Design review of a minibinder against an archaeal 2'-5' RNA ligase family protein

Target, from a Candidatus Bathyarchaeota archaeon: MPADMSGRIFHVQEILKTVDPRHVYHVPAYFHVTLKLVGWLDDQLKENLPVVLHLIERELQLFKAPMVIFHGVSYFPDVVYLKLHDPKGTIRSMNEVLVGKLGGLIRNFAFEGDSFMPHVTIATFKTKDVDPLLRMVGTMADTGLGSTVLSEVRIVEFRAHLAYGSPKEQIESLRPVQVIHLSEE

Starting binder, 91 residues: MSEEELKKKFEKHFEKIQKLLEELKEMLEDPDTPDGEIKFQFKQIRSMMIYLRNFIEKNPLSPELKEELRAKYEELKEKYFEFLDIFREKQ

This is the structural model for those sequences.
Amino acid sequence: MPADMSGRIFHVQEILKTVDPRHVYHVPAYFHVTLKLVGWLDDQLKENLPVVLHLIERELQLFKAPMVIFHGVSYFPDVVYLKLHDPKGTIRSMNEVLVGKLGGLIRNFAFEGDSFMPHVTIATFKTKDVDPLLRMVGTMADTGLGSTVLSEVRIVEFRAHLAYGSPKEQIESLRPVQVIHLSEE
Amino acid sequence: MSEEELKKKFEKHFEKIQKLLEELKEMLEDPDTPDGEIKFQFKQIRSMMIYLRNFIEKNPLSPELKEELRAKYEELKEKYFEFLDIFREKQ
């Protein structure tokens, strides 16, 4: 996530913390848009991994870095997230290419394809009594954080058991395997 | 897209979410299922439910059909919370 956009997201989080500080407010290094889930790192994926990484890089390098718009703060009962708008459809196209080209080598997860809804999770609830926080989130339903260009795709080993812990654990939950830089323009 | 086609598309996604919730129930009942897999299953279901909620609100559906589909969405949401409560009690 670009640093200026991370700063805008941090501002939203600080407002939410004044209402209810008990939750996991994710650190800037954690902010991401999930493009594709590749699969569990089992023996089969480990054997195929060099081919999978090569194909992901080859296919994604064909795309220009997408411009996206963050507009609206929303929630599901256990998270607060930012709505992502993809006006040129580039994020969706990248997901569809990976689903299509990698389908025989990786698992296709149910939320991909037609159900693909990119977003950024910014807080995860630790309690159930969140009505005041949800009212504050409701006042931000039309909050615009502006646009940014996402010029980097990271292939990560996601360690879900660390994702909701300390700042260091959150960073460790997204262990990078490979970084792909997208051309601008 | 006709209202009938939109309802069929909704039902396709609704059934996918129901299947994932049944899998989640089995994962919660199996003591050998790692917590990381359970947390990931919750994330997957949540993403699809966000999509389904937006589908109901964004498409040109009659008020009667919107209410019907919202009720089905609430059924999924109730099961999601039930399983989330079970998972959090084990923590």
């Amino acid at each position: 996530m670009p640093a200026d956009m991370s700063g805008r997201i941090f501002h939203v989080q600080e407002i939410l913390k004044t209402v209810d500080p008990r939750h996991v407010y994710h650190v800037p290094a954690y902010f991401h848009v999930t493009l594709k889930l590749v699969g569990w790192l089992d023996d089969q994926l480990k054997e195929n991994l060099p081919v999978v990484l090569h194909l992901i890089e080859r296919e994604l390098q064909l795309f220009k870095a997408p411009m996206v718009i963050f507009h609206g703060v929303s929630y599901f009962p256990d998270v607060v997230y930012l709505k992502l708008h993809d006006p040129k459809g580039t994020i969706r196209s990248m997901n569809e290419v990976l689903v299509g080209k990698l389908g025989g080598l990786i698992r296709n997860f149910a939320f991909e394809g037609d159900s693909f809804m990119p977003h950024v999770t910014i807080a995860t609830f630790k309690t159930k009594d969140v009505d005041p926080l949800l009212r504050m989130v409701g006042t931000m339903a039309d909050t615009g954080l502006g646009s940014t260009v996402l010029s980097e795709v990271r292939i990560v080993e996601f360690r879900a058991h660390l994702a909701y812990g300390s700042p260091k654990e959150q960073i460790e939950s997204l262990r990078p395997v490979q970084v792909i830089h997208l051309s601008e323009e | 897209m006709s209202e009938e086609e939109l309802k069929k598309k909704f039902e396709k996604h609704f059934e996918k979410i129901q299947k994932l919730l049944e899998e989640l129930k089995e994962m919660l009942e199996d003591p050998d299922t790692p917590d990381g897999e359970i947390k990931f299953q919750f994330k997957q279901i949540r993403s699809m439910m966000i999509y389904l909620r937006n589908f109901i609100e964004k498409n040109p559906l009659s008020p009667e059909l919107k209410e019907e589909l919202r009720a089905k969405y609430e059924e999924l949401k109730e099961k999601y919370f039930e399983f989330l409560d079970i998972f959090r009690e084990k923590q």

The site is mostly loops and strands. The binder's second helix runs from target Trp40, past Phe111 and Met117, to Phe76 and Tyr81. Its first helix touches target Asp114 and Ser115, and its third meets target Pro77, Asp78 and Lys128. All structures and outcomes here are computed, not measured. Each variant is built on, and compared with, the best design so far, called the incumbent.

1. Think of F40V as a predicted upgrade to binding. On helix 2, the phenylalanine lies against target Leu37, Trp40 and Phe109. Valine keeps Trp40 and trades the others for target Phe158, while binder Lys43 gains a hydrogen bond to target Thr34. The smaller hydrophobic side chain may let the helix settle more comfortably. This variant becomes the incumbent.

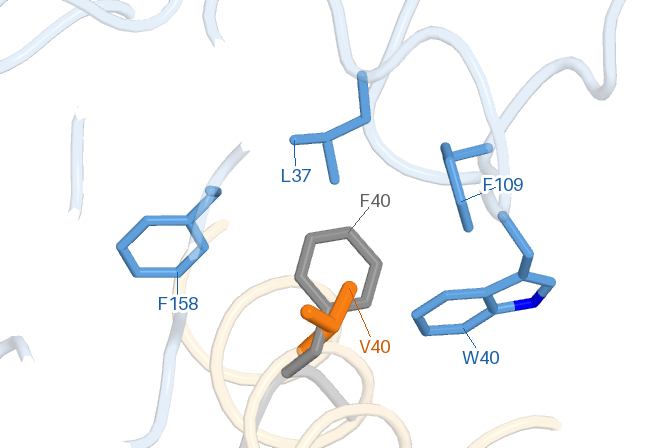
F40V among target Leu37, Trp40, Phe109 and Phe158, with the old side chain gray, the new one orange and target residues blue. Each close-up shows one of several predicted models, with close polar atoms joined by dashes; some don't hold up in repeat predictions, and the text doesn't count them.

2. Modeling suggests that, with G36D, the binder roughly retains its affinity. Glycine on helix 2 only grazes target Ala160, whereas aspartate rests against Ala160 and His161 and hydrogen-bonds to the latter's backbone and side chain. The cost of stripping water from a carboxylate may offset those bonds. The incumbent stays.

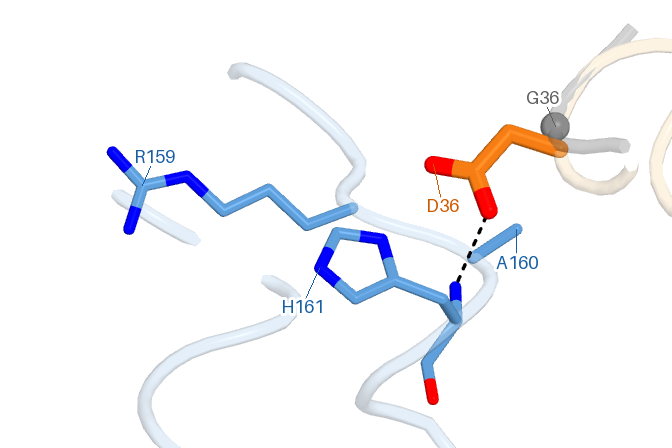
G36D beside target Arg159, Ala160 and His161.

3. The M48S mutant is expected to bind about as well as the incumbent. Methionine on helix 2 covers target Ala110, Phe111 and Ser115, while serine scarcely reaches Ser115. That packing apparently contributes little on balance. The substitution is not kept.

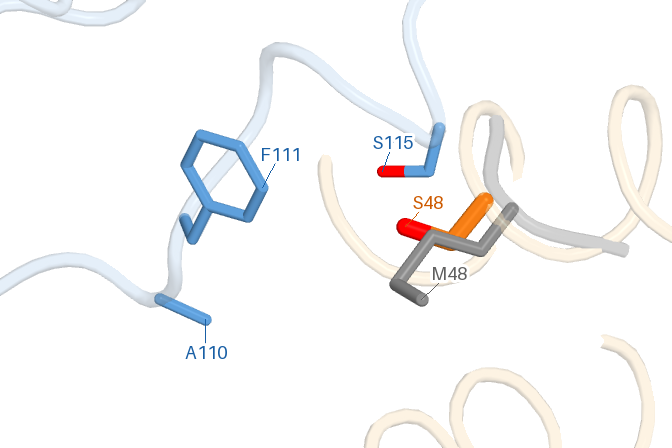
M48S near target Ala110, Phe111 and Ser115.

4. Think of Y51R as a large downgrade to predicted binding. The helix 2 tyrosine lies across target Asp114, Ser115 and Met117. With arginine, the binder cannot be placed reliably, so there are no new contacts to read. This loop probably suits an aromatic ring better than a flexible cation, despite its aspartate. Binder Tyr51 stays.

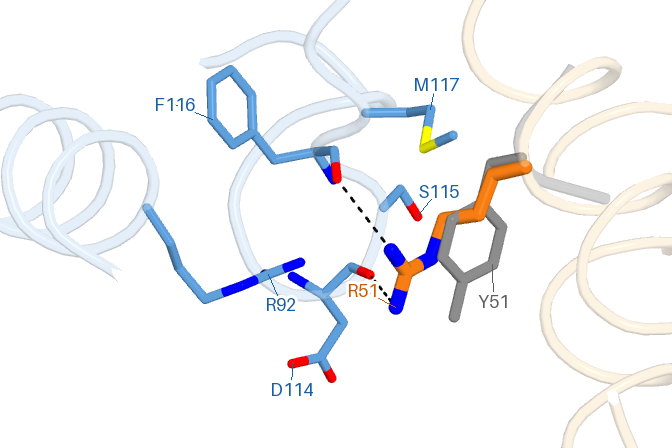
Y51R with target Asp114, Ser115, Phe116 and Met117.

5. Modeling suggests that, with G36D/E37Q/I50L/N54E, the binder gains affinity. Along helix 2, Asp36 again bonds to target His161, while Gln37 touches target Trp40 more lightly than glutamate does. Binder Leu50 keeps target Phe76 and Tyr81 and adds His119, and binder Glu54 forms a salt bridge with target Lys83. Since G36D alone is neutral, the gain presumably needs at least one of the other substitutions. All four carry forward.

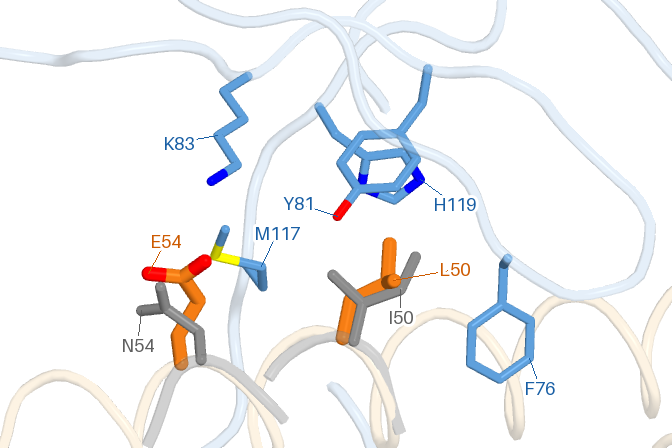
I50L/N54E with target Phe76, Tyr81, Lys83, Met117 and His119.

6. The Y73H/Y80Q/L84I/D85S mutant is predicted to bind far less avidly than the incumbent. No dependable complex emerges. In the incumbent's helix 3, Tyr73 skims target Phe76, and Tyr80 covers target Phe76, Pro77 and Asp78, hydrogen-bonding to the last. Binder Leu84 also meets that aspartate, and binder Asp85 pairs with target Lys128. Losing the ring at position 80 is a plausible cause, though it is not isolated. The variant is dropped.

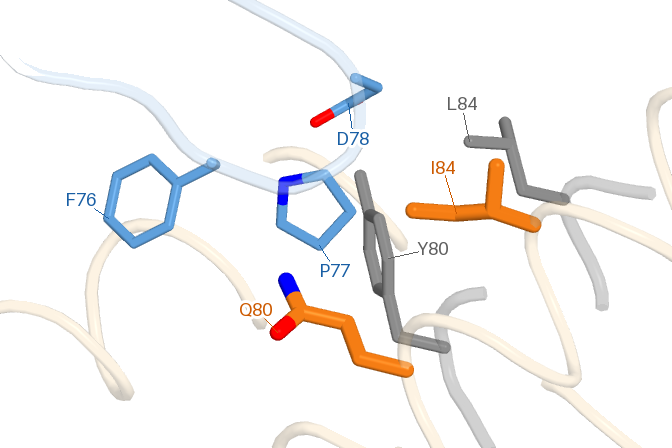
Y80Q/L84I beside target Phe76, Pro77 and Asp78.

7. Think of S47H/F87K as an upgrade to modeled binding. Serine on helix 2 touches only target Phe111. Histidine also reaches target Phe116, Met117 and His119, and hydrogen-bonds to the Met117 backbone. Binder position 87, on helix 3, has no lasting target contact in either form, so the histidine's combination of ring packing and polar bonding is the likelier cause. Both substitutions join the incumbent.

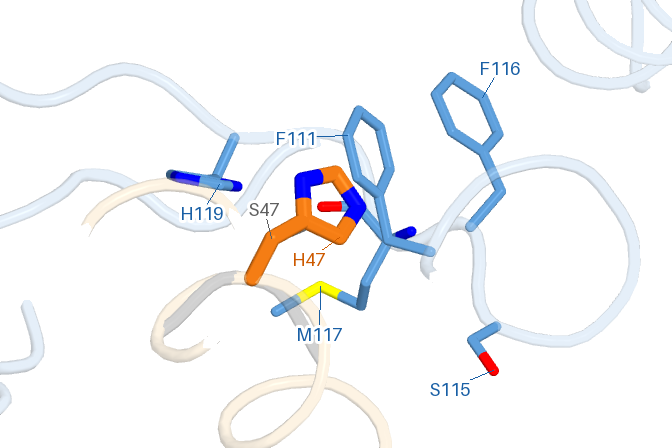
S47H among target Phe111, Phe116, Met117 and His119.

8. Modeling suggests that, with D36A/V40A/M49F/Y80A, the binder loses much of its affinity. Its placement becomes uncertain. The alanines remove the groups that bond to target His161, fit against Trp40 and Phe158, and cover Phe76 through Asp78. Binder Phe49 also puts a rigid ring where flexible methionine meets target Phe76. Blame cannot be divided, though this is another large loss involving binder Tyr80. Nothing is kept.

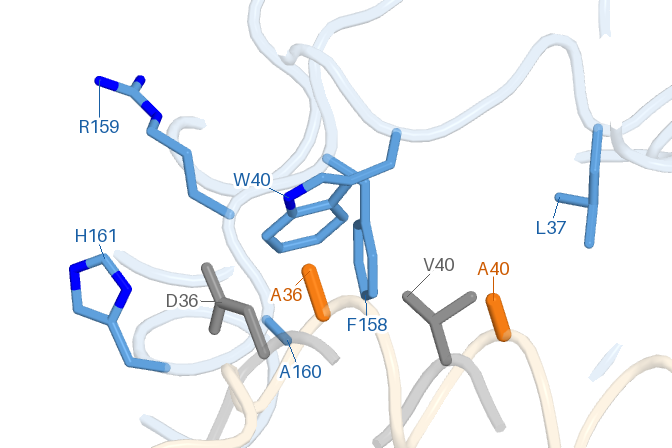
D36A/V40A near target Trp40, Phe158, Ala160 and His161.

9. The R46Y/L50V mutant is expected to bind far less avidly than the incumbent. On helix 2, Tyr46 adds contacts with target Tyr81 and His119 but forfeits arginine's salt bridge to target Asp78. The shorter binder Val50 no longer reaches target His119. The added aromatic contact apparently cannot repay the lost charge pair, the lost reach, or both. The incumbent stands.

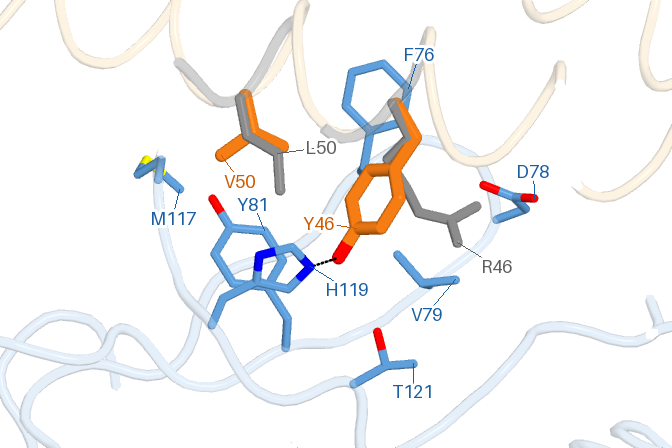
R46Y/L50V with target Phe76, Asp78, Tyr81 and His119.

10. Think of H47L as a large predicted downgrade. Leucine keeps target Phe111 and His119 but loses Phe116, Met117 and the backbone hydrogen bond. This single substitution shows that binder His47 matters, probably because its flat ring fits among aromatics while satisfying a backbone polar group, which leucine cannot do. Histidine stays.

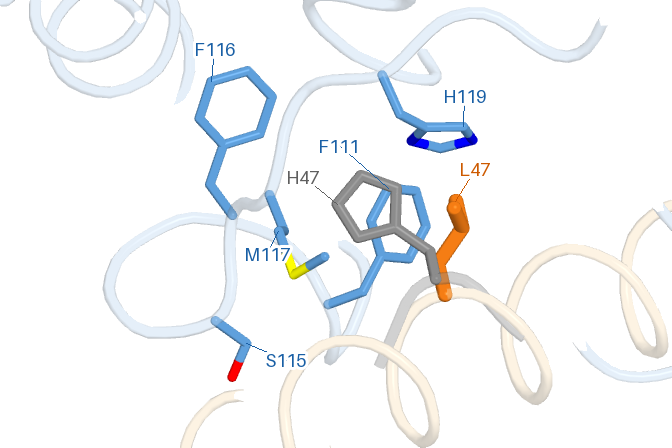
H47L among target Phe111, Phe116, Met117 and His119.

11. Modeling suggests that, with K43W/R53L, the binder's affinity falls sharply. On helix 2, Trp43 adds packing against target Leu37 and Phe111 but loses lysine's hydrogen bond to target Thr34. Binder Leu53 gives up arginine's bonds to target Tyr81 and the Tyr75 backbone. Binder Asp36 and Val40 also lose some packing, hinting that the bulky indole displaces its neighbors. Neither substitution is kept.

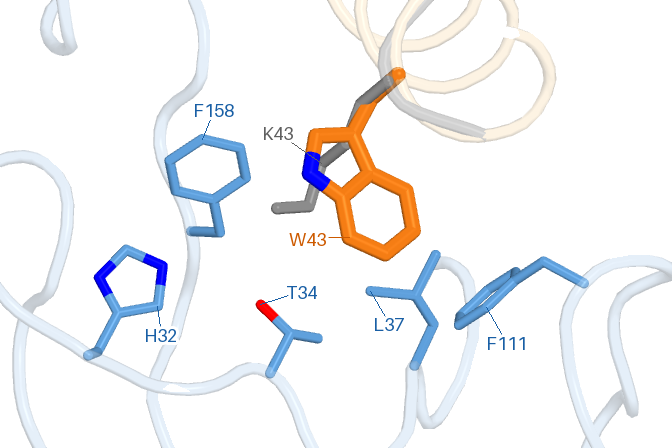
K43W near target Thr34, Leu37, Phe111 and Phe158.

12. The L28I/Q37D/Y51F/R88L mutant is predicted to bind much more weakly than the incumbent. Lacking the hydroxyl, binder Phe51 loses the bond to the target Asp114 backbone, and its contact with target Met117 goes too. On helix 3, Leu88 touches target Lys128 but gives up arginine's bond to the target Phe125 backbone. Binder Asp37 still meets target Trp40, and position 28 on helix 1 remains off the interface. The lost backbone bonds are plausible causes, though neither is tested alone. The variant is dropped.

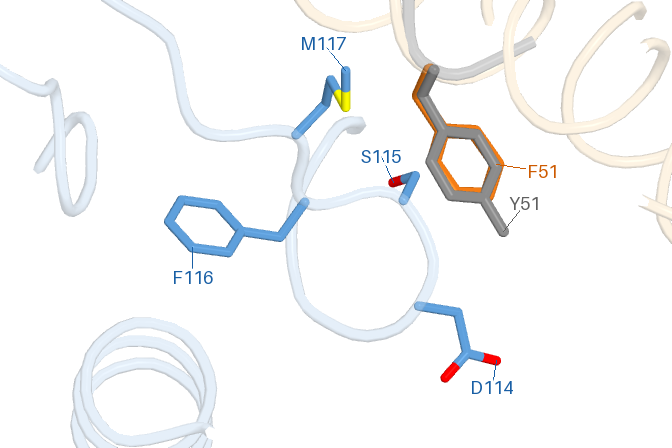
Y51F beside target Asp114, Ser115 and Met117.

13. Think of Q44Y as roughly neutral for predicted binding. Both side chains reach from helix 2 to target Phe109, but tyrosine exchanges a hydrogen bond to the target Ala110 backbone for packing against target Leu37. The two effects may cancel. The incumbent keeps Gln44.

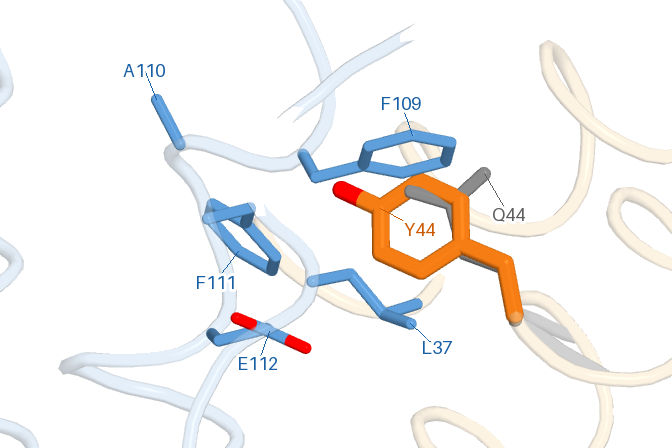
Q44Y with target Leu37, Phe109 and Ala110.

14. Modeling suggests that, with Q37R/L50F, the binder loses affinity. Binder Arg37 keeps the contact with target Trp40. Binder Phe50 holds target Phe76, Tyr81 and His119 but loses Met117, and binder Arg53 no longer bonds to target Tyr81. The ring may fit this patch less well than leucine, although the new charge could also contribute. The incumbent is unchanged.

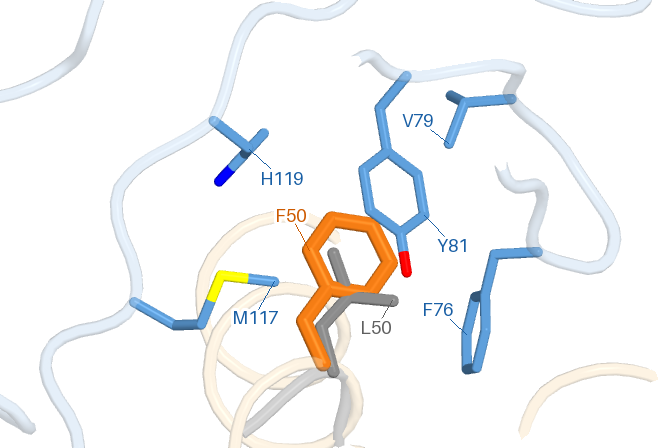
L50F among target Phe76, Tyr81, Met117 and His119.

15. The K39L/R53Q mutant is expected to bind more avidly than the incumbent. On helix 2, Leu39 meets target Ala160, His161 and Tyr164 just as lysine does, perhaps more favorably without a charge to bury. Binder Gln53 only brushes target Ser74 and Tyr81, so arginine's hydrogen bonds are dispensable here, which weakens them as an explanation for variants 11 and 14. Binder Lys12 also gains a salt bridge to target Asp114. Both substitutions carry forward, with the credit unresolved.

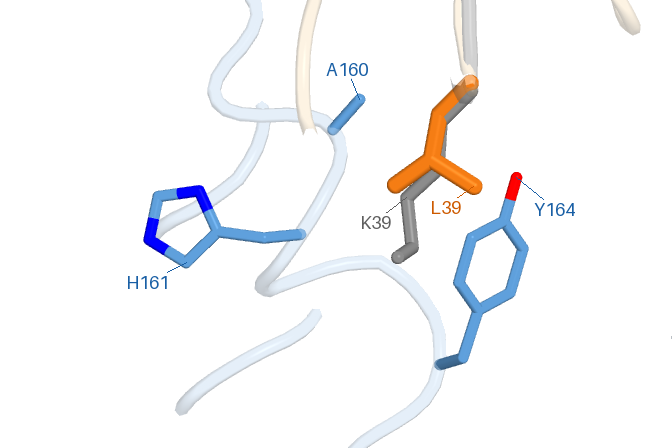
K39L beside target Ala160, His161 and Tyr164.

16. Think of F81I as a predicted upgrade. On helix 3, phenylalanine leans on target Lys128, whereas isoleucine meets target Pro77. A compact aliphatic side chain against a rigid proline may pack better than a ring against a mobile lysine. This variant becomes the incumbent.

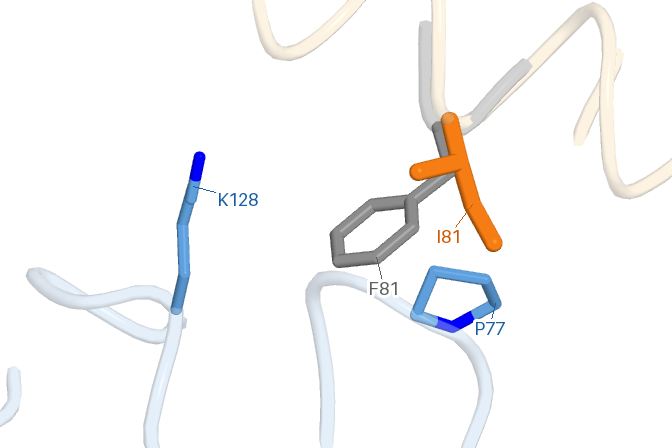
F81I with target Pro77 and Lys128.

17. Modeling suggests that, with D36L/Q37W/K43H/H47M, the binder loses affinity. Binder Leu36 leaves target Ala160 and His161 for Trp40, which binder position 37 still touches. Binder His43 trades the bond to target Thr34 for contact with Phe111. Binder Met47 keeps much of histidine's packing but loses target His119 and the Met117 backbone bond. Packing probably substitutes poorly for these hydrogen bonds, though their separate effects are unknown. The variant is dropped.

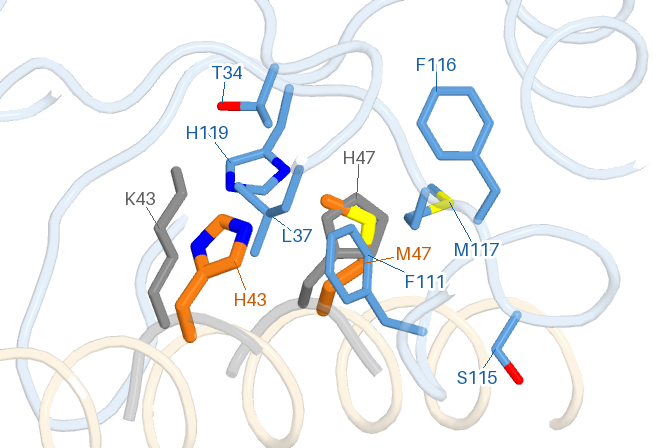
K43H/H47M with target Thr34, Phe111, Met117 and His119.

The best design is variant 16, carrying G36D/E37Q/K39L/F40V/S47H/I50L/R53Q/N54E/F81I/F87K. It is predicted to bind far better than the start, and its interface is modeled with confidence.

Final binder: MSEEELKKKFEKHFEKIQKLLEELKEMLEDPDTPDDQILVQFKQIRHMMLYLQEFIEKNPLSPELKEELRAKYEELKEKYIEFLDIKREKQ

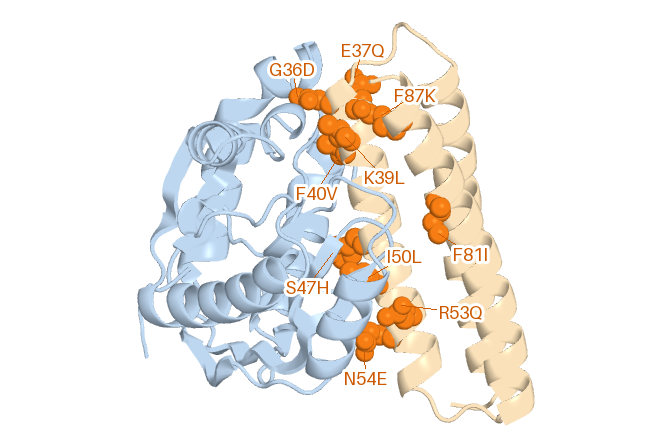
The final complex, with the target pale blue, the binder pale orange and side chains that differ from the start as orange spheres.

The predictions favor an interface carried by binder helix 2, mixing moderately sized hydrophobic groups with well-placed polar ones. Single substitutions support valine at 40 against target Trp40 and Phe158, histidine at 47 bonding to the target Met117 backbone, tyrosine at 51 along the target Asp114 loop, and, on helix 3, isoleucine at 81 against target Pro77.

Combined substitutions lend weaker support to leucines at binder positions 39 and 50, and to binder Lys43, Arg46, Glu54 and Tyr80, which respectively engage target Thr34, Asp78, Lys83 and the Phe76 to Asp78 stretch. Binder positions 44 and 48 tolerate the replacements tried, and 53 need not be arginine. The predictions disfavor leucine at 47 and arginine at 51. Less certainly, they warn against tryptophan at 43, valine or phenylalanine at 50, shrinking binder Tyr80, and trading several polar contacts at once for hydrophobic packing.